# Swaps in an antibody Fv against a PsiF repeat-containing protein

The target is a PsiF repeat-containing protein from Bradyrhizobium: MTLDEVVDTINKQKSCESAMKVFQDCQLTASGDVQLGAAVEKKCEADFMPGLNTAQQQAYKREMRVCDQKYRNKSGTMYLSFAAFCRAEVAQRYSQRALKAAGPKAR

The starting Fv, with its heavy and light chains each numbered sequentially: VH: QITLKESGPTLVKPTQTLTLTCTFSGFSLNTAAISVSWIRQPPGKALEWLASIFWEDEKVNNPSLKSRLTVTKDTSKNQVVLTMTNMDPVDTATYYCARISFLELQPEDVFVWGQGTLVTVSS VL: DIQMTQSPSSLSTSVGDRVTITCRASQGIYLDLAWYQQKPGKAPKLLIYAADILASGVASRFSGSGSGTDFTFTISSLQPEDVATYFCQQYDSFPFTFGQGTKLEIK

The predicted pose of the binder on its target:
């Protein structure tokens, strides 16, 4: 599959969890992982971002910056992938919290 | 279930080359964020990481040993191979392979170890 | 290379006691710290990763805390089967490095 096809597949997922699964199962280059990770982030953010106040949005952005800074000075292209994984997992955690707080009322 | 098993010679003479094979099941090295690493432990001493090979074919060797180490993979056979040249009695250790996941929030454990194989280097 | 220093090197205590082992990194490693249990002749068993996440199937009496350079491993109530050597591992930077271990015994 091409990068664009995998991005489209991620965007079509019903959930943050299934989007993350597609990301895990795809074998692409490090620069491809940055784009796939960004697609997963966007998918997961739909679950929680509307419910965050300004302080909570800043906290989320700080956690994302920690991912980027953790790998900024490391040499090797695989660290772009690690940063992308880190960011996607932050977004996934926020999505999981938001879905848990909403409770079982939704089907 | 994730399992890994080390195989190869248990006795090697000084200067010879050691070749160890890690055969695993329950995961594919083609899965993103996965690596297989080689770690050794001399009797009664601390563990020492040797090398890692990643899903992207990237490899990282311990700098203290890097010219002696080669790691390759055969994804179709679920195998990773460590080659270590110019063995010396100080290299006597139990050699482990381990699966490492860099996705810490997923359901599977981040580190899964093989049982290890003792390699003795003596003349 | 990041040096990992454990304290104490050995510890003898009683069943039911609280056990605390510390690990210090020579430079910041964020949360990339794992704790292992190793019994003679056996492979290391992962107990804790990401500083405080309990590995699958690990008893709740085990816990971890810390970030940056200073990390703590705790057994809340020592059991007879906990006799082993315990050690930390950083996985922030290559080469991955391990603590020298803490040998835990029951008196």
């Amino acid at each position: 599959m091409t990068l664009d096809e995998v991005v489209d597949t991620i965007n079509k997922q019903k959930s943050c969890e299934s989007a993350m699964k597609v990301f895990q199962d795809c074998q692409l280059t490090a620069s491809g992982d940055v784009q796939l990770g960004a697609a997963v982030e966007k998918k997961c953010e739909a679950d929680f971002m509307p419910g965050l106040n300004t302080a909570q949005q800043q906290a989320y952005k700080r956690e994302m910056r920690v991912c980027d800074q953790k790998y900024r000075n490391k040499s090797g292209t695989m660290y772009l992938s690690f940063a992308a994984f880190c960011r996607a997992e932050v977004a996934q955690r926020y999505s999981q919290r938001a879905l848990k707080a909403a409770g079982p009322k939704a089907r | 279930q994730i399992t890994l098993k080390e195989s190869g010679p248990t006795l090697v003479k000084p200067t010879q080359t050691l070749t160890l094979t890690c055969t695993f099941s329950g995961f594919s090295l083609n899965t993103a964020a996965i690596s297989v690493s080689w770690i050794r432990q001399p009797p009664g001493k601390a563990l020492e990481w040797l090398a890692s090979i990643f899903w992207e074919d990237e490899k990282v060797n311990n700098p203290s040993l890097k010219s002696r180490l080669t790691v390759t993979k055969d994804t179709s056979k679920n195998q990773v191979v460590l080659t270590m040249t110019n063995m010396d009695p100080v290299d006597t250790a139990t050699y482990y392979c381990a699966r490492i996941s860099f996705l810490e929030l997923q359901p599977e454990d981040v580190f899964v170890w093989g049982q290890g194989t003792l390699v003795t280097v003596s003349s | 290379d990041i040096q990992m220093t454990q304290s104490p090197s050995s510890l003898s205590t009683s069943v039911g006691d609280r056990v605390t082992i510390t690990c210090r990194a020579s430079q910041g490693i964020y949360l990339d710290l794992a704790w292992y249990q190793q019994k003679p002749g056996k492979a290391p068993k992962l107990l804790i990763y990401a500083a405080d996440i309990l590995a699958s199937g690990v008893a709740s009496r085990f816990s971890g805390s810390g970030s940056g350079t200073d990390f703590t491993f705790t057994i809340s109530s020592l059991q007879p089967e906990d006799v082993a050597t315990y050690f930390c591992q950083q996985y922030d930077s290559f080469p991955f490095t391990f603590g020298q271990g803490t040998k835990l015994e029951i008196k």

Every verdict on binding here is computed from predicted structures, and neither verdicts nor structures are measured.

## Heavy asparagine 30 to tyrosine and glutamate 56 to aspartate

This mutant is predicted to destabilize the complex relative to the starting design, the first incumbent. Heavy Asn30 originally rests against target Gln27, while heavy Glu56 hydrogen-bonds to target Ser81. The mutant cannot be placed reliably, so crowding by tyrosine and aspartate's shorter reach are only possible causes.

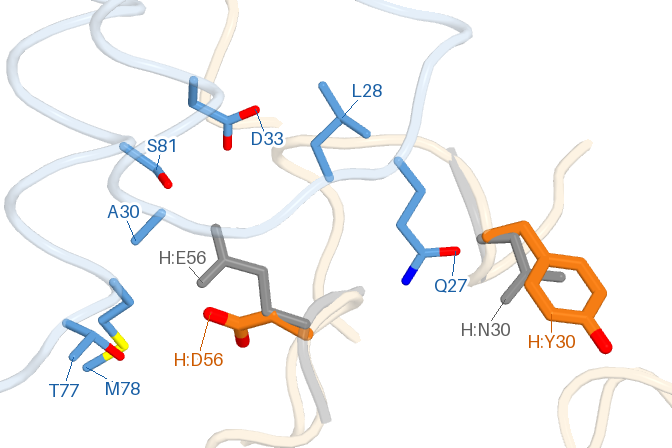
Heavy asparagine 30 to tyrosine and glutamate 56 to aspartate, with old side chains gray, new ones orange, and target residues including Gln27, Asp33 and Ser81 blue. Dashes in these pictures mark polar contacts in a single prediction; the discussion ignores those that don't recur across predictions.

## Heavy leucine 103 to isoleucine and light serine 93 to threonine

Together these swaps are predicted to destabilize the complex. In the incumbent, heavy Leu103 lies against target Gln24, Phe85 and Glu89, and light Ser93 hydrogen-bonds to target Lys74. Both replacements branch next to the backbone, which may fit poorly, but the mutant's position is too uncertain to tell.

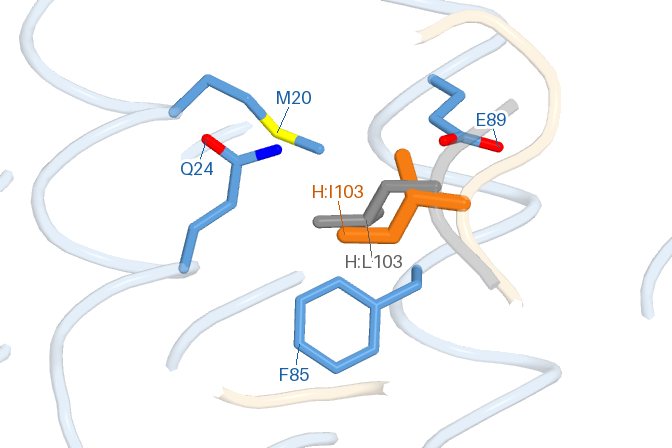
Heavy leucine 103 to isoleucine, with target Met20, Gln24, Phe85 and Glu89.

## Heavy leucines 103 and 105 to isoleucine

The prediction is again a destabilized complex. Both leucines touch target Glu89, and heavy Leu105 also bonds to it through its backbone. Isoleucine keeps their hydrophobicity, so shape may matter here, although no dependable arrangement emerges for the mutant.

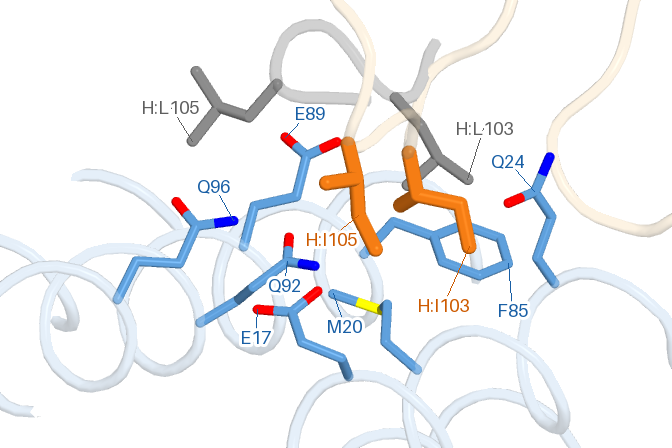
Heavy leucines 103 and 105 to isoleucine, with target Gln24, Phe85, Glu89 and Gln92.

## Heavy alanine 32 to lysine

This swap is predicted to stabilize the complex greatly. Ala32, in CDR-H1, shares a backbone hydrogen bond with target Gln24 and touches Gln24 and Phe85. Lysine keeps these contacts and reaches further across the target, touching Cys26, hydrogen-bonding to the Leu28 backbone and forming a salt bridge with Asp33.

Its long hydrocarbon stem and positive tip appear to suit a site that combines an aromatic ring with an acid. The mutant becomes the incumbent.

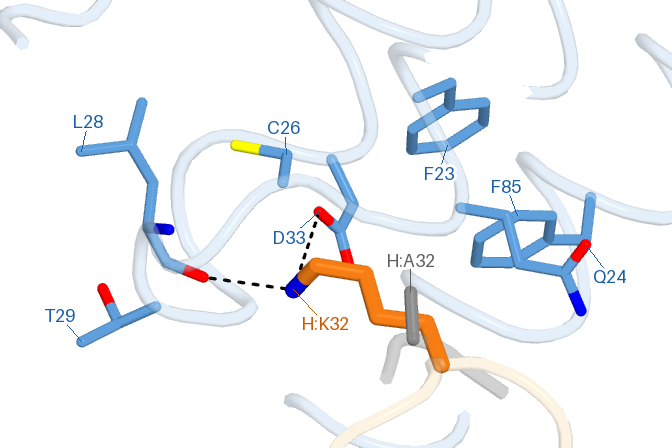
Heavy alanine 32 to lysine, with target Gln24, Cys26, Leu28, Asp33 and Phe85.

## Heavy glutamate 58 to aspartate and leucine 103 to isoleucine

This pair is predicted to destabilize the complex. Heavy Asp58 still meets target Met78, and heavy Ile103 still meets target Gln24, Phe85 and Glu89, so the contacts do not explain the loss. Ile103 recurs in losing mutants, which makes it suspect, but always with a companion swap.

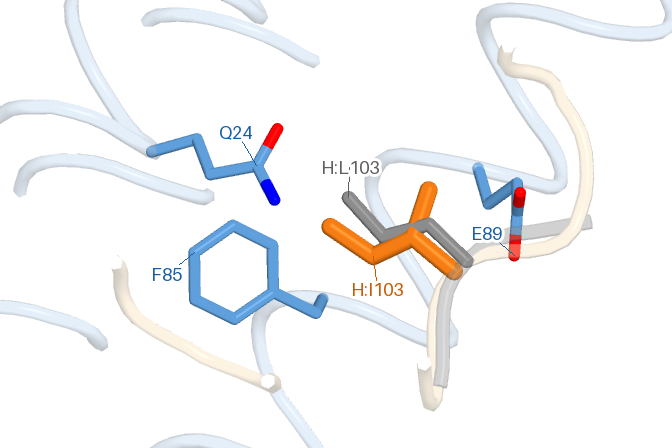
Heavy leucine 103 to isoleucine, with target Gln24, Phe85 and Glu89.

## Light phenylalanine 94 to isoleucine

A large destabilization is predicted. Both the old and the new side chain, in CDR-L3, only graze target Tyr79, leaving the size of the effect unexplained.

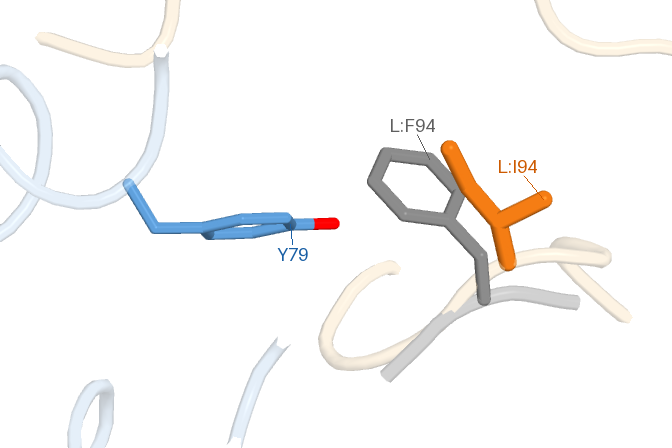
Light phenylalanine 94 to isoleucine, with target Tyr79.

## Heavy lysine 32 to alanine and serine 101 to histidine

These swaps are predicted to destabilize the complex severely, and the mutant has no trustworthy placement. Alanine cannot make lysine's salt bridge to target Asp33, which probably accounts for much of the loss. Heavy Ser101 has no lasting target contact, though a bulkier histidine could disturb CDR-H3.

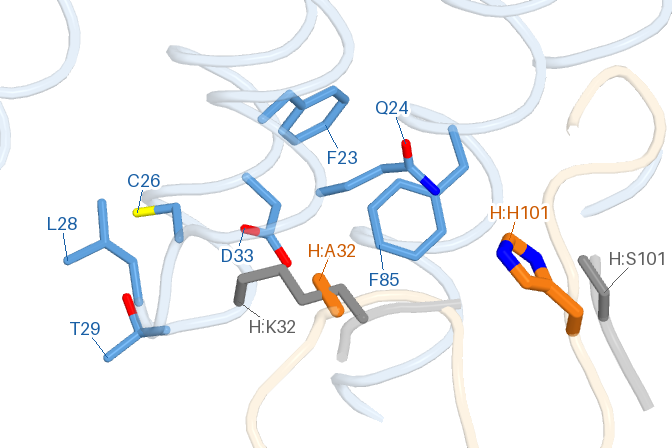
Heavy lysine 32 to alanine and serine 101 to histidine, with target Gln24, Leu28, Asp33 and Phe85.

## Heavy isoleucine 100 to arginine and glutamate 104 to valine

This mutant is predicted to stabilize the complex. Heavy Glu104 bonds through its backbone to target Glu89, but also brings its own negative charge close to that acid. Valine keeps the bond and removes the charge, plausibly relieving repulsion.

Neither residue at heavy position 100 holds a steady target contact, yet an indirect contribution from arginine cannot be excluded. Both swaps pass into the new incumbent.

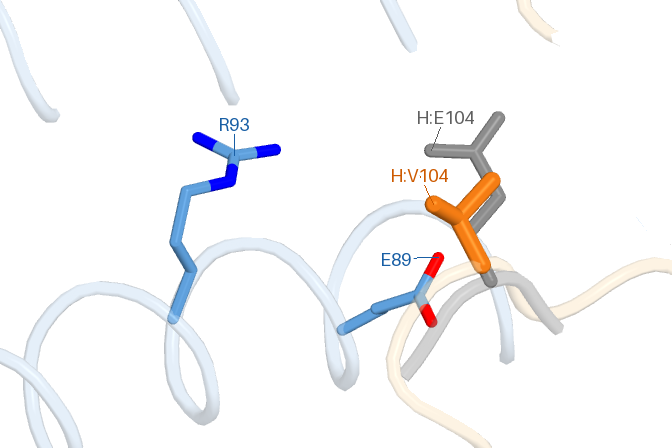
Heavy glutamate 104 to valine, with target Glu89 and Arg93.

## Heavy lysine 32 to leucine and light aspartate 32 to tryptophan

The complex is predicted to be strongly destabilized. The incumbent pairs heavy Lys32 with target Asp33 and light Asp32 with target Lys70. No reliable structure shows the new contacts, but neither uncharged replacement can form a salt bridge, a likely cause of the loss.

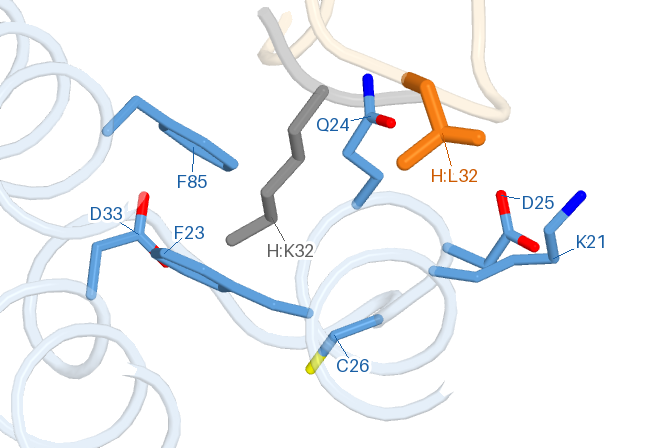
Heavy lysine 32 to leucine, overlaid on the incumbent's pose, with target Gln24, Asp33 and Phe85.

## Heavy lysine 32 to arginine and light aspartate 32 to serine

This combination, too, is predicted to destabilize the complex greatly, and its binding geometry is uncertain. Arginine retains the positive charge, but its broad tip may not fit beside target Leu28 and Asp33. Serine gives up the charge that pairs with target Lys70. Either swap could be responsible.

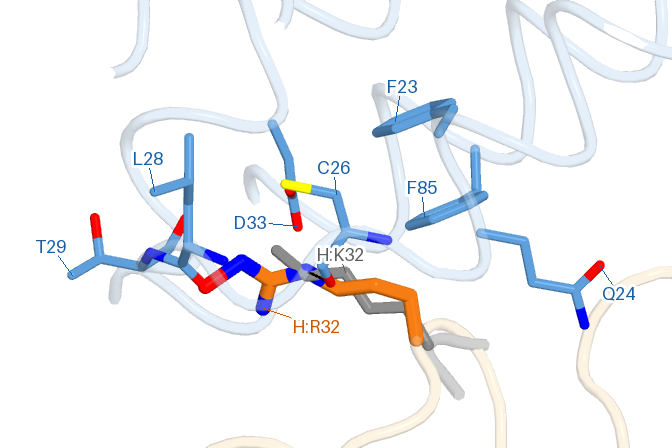
Heavy lysine 32 to arginine, with target Gln24, Leu28, Asp33 and Phe85.

## Light phenylalanine 94 to isoleucine, on the current incumbent

This time the swap leaves predicted stability about unchanged, and it is not kept. Neither side chain consistently reaches the target. The same swap is very costly before heavy Arg100 and Val104 arrive, so its effect seems to depend on the surrounding design.

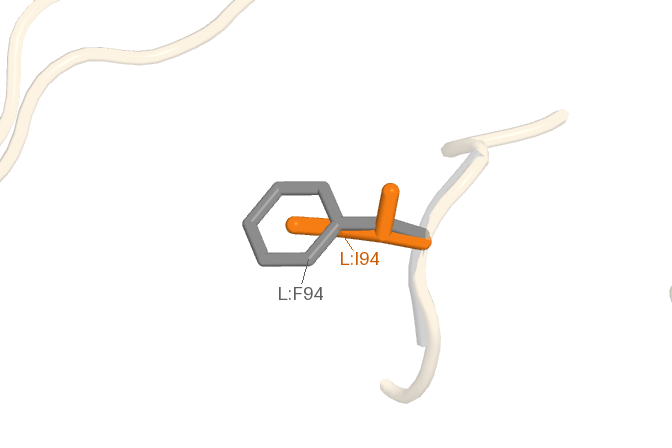
Light phenylalanine 94 to isoleucine, with no target residue near enough to draw.

## Heavy lysine 32 to asparagine

On its own, this swap is predicted to destabilize the complex sharply. Asparagine preserves the backbone bond with target Gln24 and hydrogen-bonds to Asp33 and the Cys26 backbone. It loses the salt bridge and the bond to target Leu28. Neutral hydrogen bonds apparently cannot replace lysine's charge and reach.

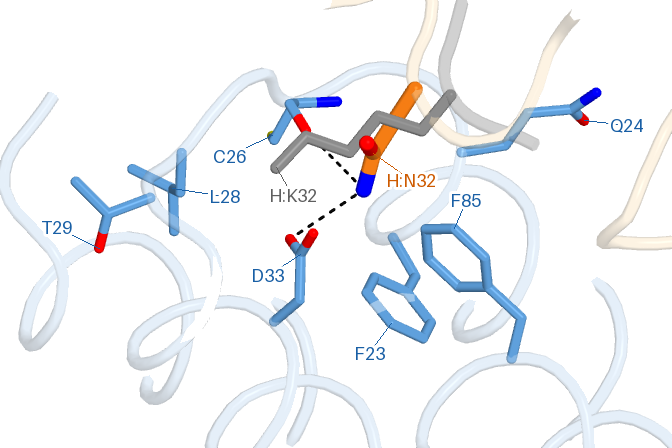
Heavy lysine 32 to asparagine, with target Gln24, Cys26, Leu28 and Asp33.

## Heavy leucine 105 to valine and light tyrosine 30 to arginine

The prediction is a much destabilized complex, with the Fv shifted on its target. Heavy Leu105 lies along target Glu89, Gln92 and Arg93, whereas valine ends up against Met20, Lys21 and Gln24. Heavy Lys32 also loses its hydrogen bonding to target Gln24.

Light Tyr30 rests on target Val66 and Lys70. Arginine still touches Val66 but puts positive charge near target Lys70 and Arg93. Repulsion, lost packing or both may drive the shift.

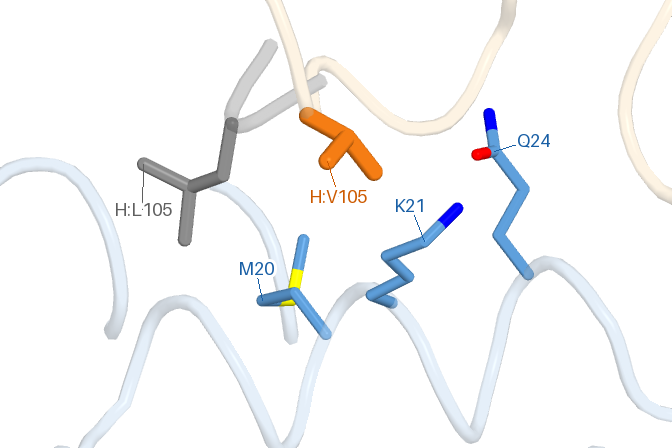
Heavy leucine 105 to valine, with the incumbent overlaid on the new pose beside target Met20, Lys21 and Gln24.

## Heavy isoleucine 34 to valine and phenylalanine 54 to tyrosine

Predicted stability hardly moves, and the incumbent stays. Heavy position 34 has no persistent target contact either way. Heavy Tyr54 covers target Met78 and Phe82 as phenylalanine does, suggesting that this hydrophobic patch accepts either ring.

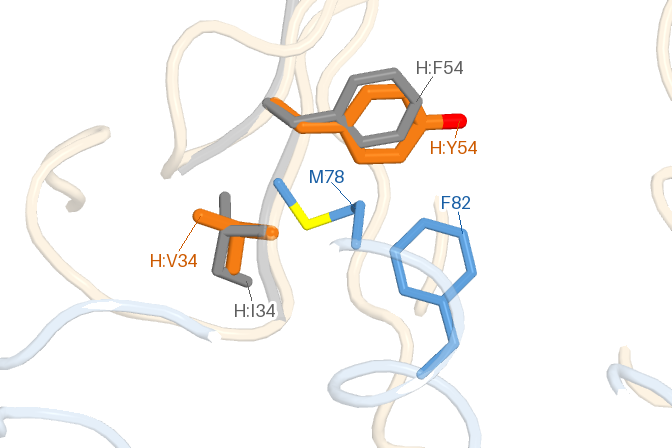
Heavy isoleucine 34 to valine and phenylalanine 54 to tyrosine, with target Met78 and Phe82.

## Light phenylalanine 94 to threonine and proline 95 to serine

These neighbouring swaps are predicted to stabilize the complex, and both join the incumbent. Where light Phe94 has no regular contact, threonine settles against target Tyr79 and Phe82. Light position 95 makes no steady contact before or after, but removing proline may let the loop adjust. The two contributions cannot be separated.

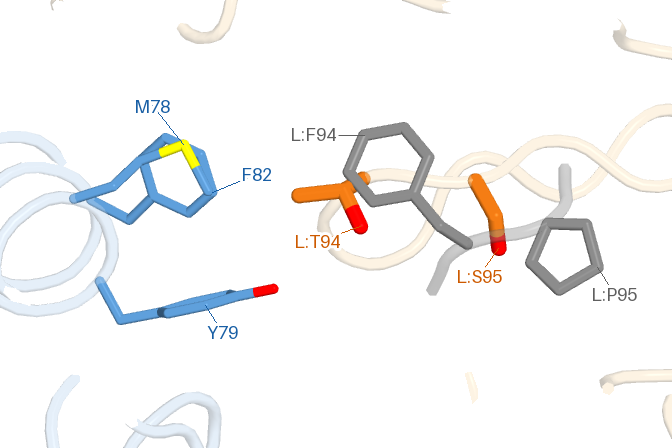
Light phenylalanine 94 to threonine and proline 95 to serine, with the previous binder overlaid on the new pose beside target Met78, Tyr79 and Phe82.

## Heavy threonine 31 to serine and alanine 33 to leucine

This mutant is predicted to destabilize the complex. Serine gives up threonine's contact with target Gln24, while leucine adds target Phe82 to alanine's contact with Phe85. Between them, heavy Lys32 loses its packing and hydrogen bonds with target Gln24. That disturbance probably outweighs the added hydrophobic contact.

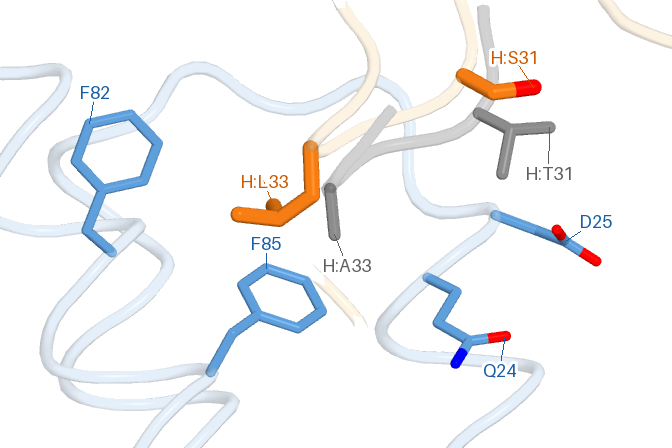
Heavy threonine 31 to serine and alanine 33 to leucine, with target Gln24, Asp25, Phe82 and Phe85.

## The swaps carried forward

The best design carries heavy Lys32, Arg100 and Val104 with light Thr94 and Ser95, and is predicted to form a far more stable complex than the starting Fv.

Its sequence: VH: QITLKESGPTLVKPTQTLTLTCTFSGFSLNTKAISVSWIRQPPGKALEWLASIFWEDEKVNNPSLKSRLTVTKDTSKNQVVLTMTNMDPVDTATYYCARRSFLVLQPEDVFVWGQGTLVTVSS VL: DIQMTQSPSSLSTSVGDRVTITCRASQGIYLDLAWYQQKPGKAPKLLIYAADILASGVASRFSGSGSGTDFTFTISSLQPEDVATYFCQQYDSTSFTFGQGTKLEIK

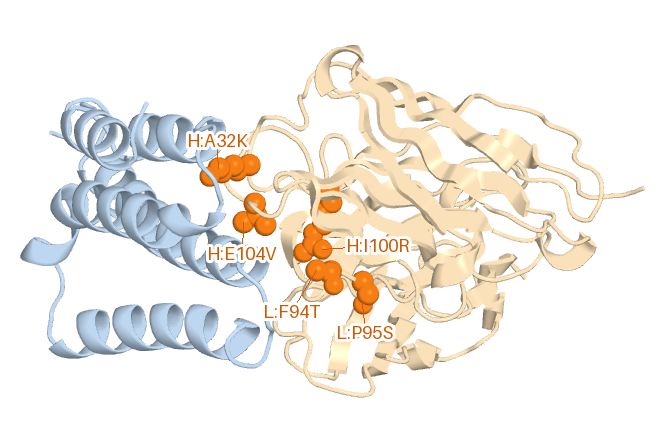
The whole final complex, with the target pale blue, the binder pale orange and side chains that differ from the start as orange spheres.

The predictions most clearly favor lysine at heavy position 32, reaching target Asp33 while its backbone holds Gln24. Small neighbours, heavy Thr31 and Ala33, appear to support it. The target's hydrophobic patch of Met78, Phe82 and Phe85 is met by the aromatic heavy Phe54, Trp55 and Phe102, with tyrosine apparently tolerated at 54.

Around target Glu89, the favored arrangement is leucine at heavy 103 and 105 with uncharged valine between them, a swap tested only alongside Arg100. On the light chain, the predictions favor keeping Tyr30 and the acidic Asp32 beside target Lys70, which also pairs with light Asp92. They favor the small, polar Thr94 and Ser95 together, with threonine facing target Tyr79 and Phe82.

The predictions argue most firmly against replacing heavy Lys32. More tentatively, since the evidence comes from paired swaps, they disfavor branching next to the backbone at heavy 103 or 105, bulk at heavy 33, negative charge beside target Glu89 and positive charge beside target Lys70 and Arg93.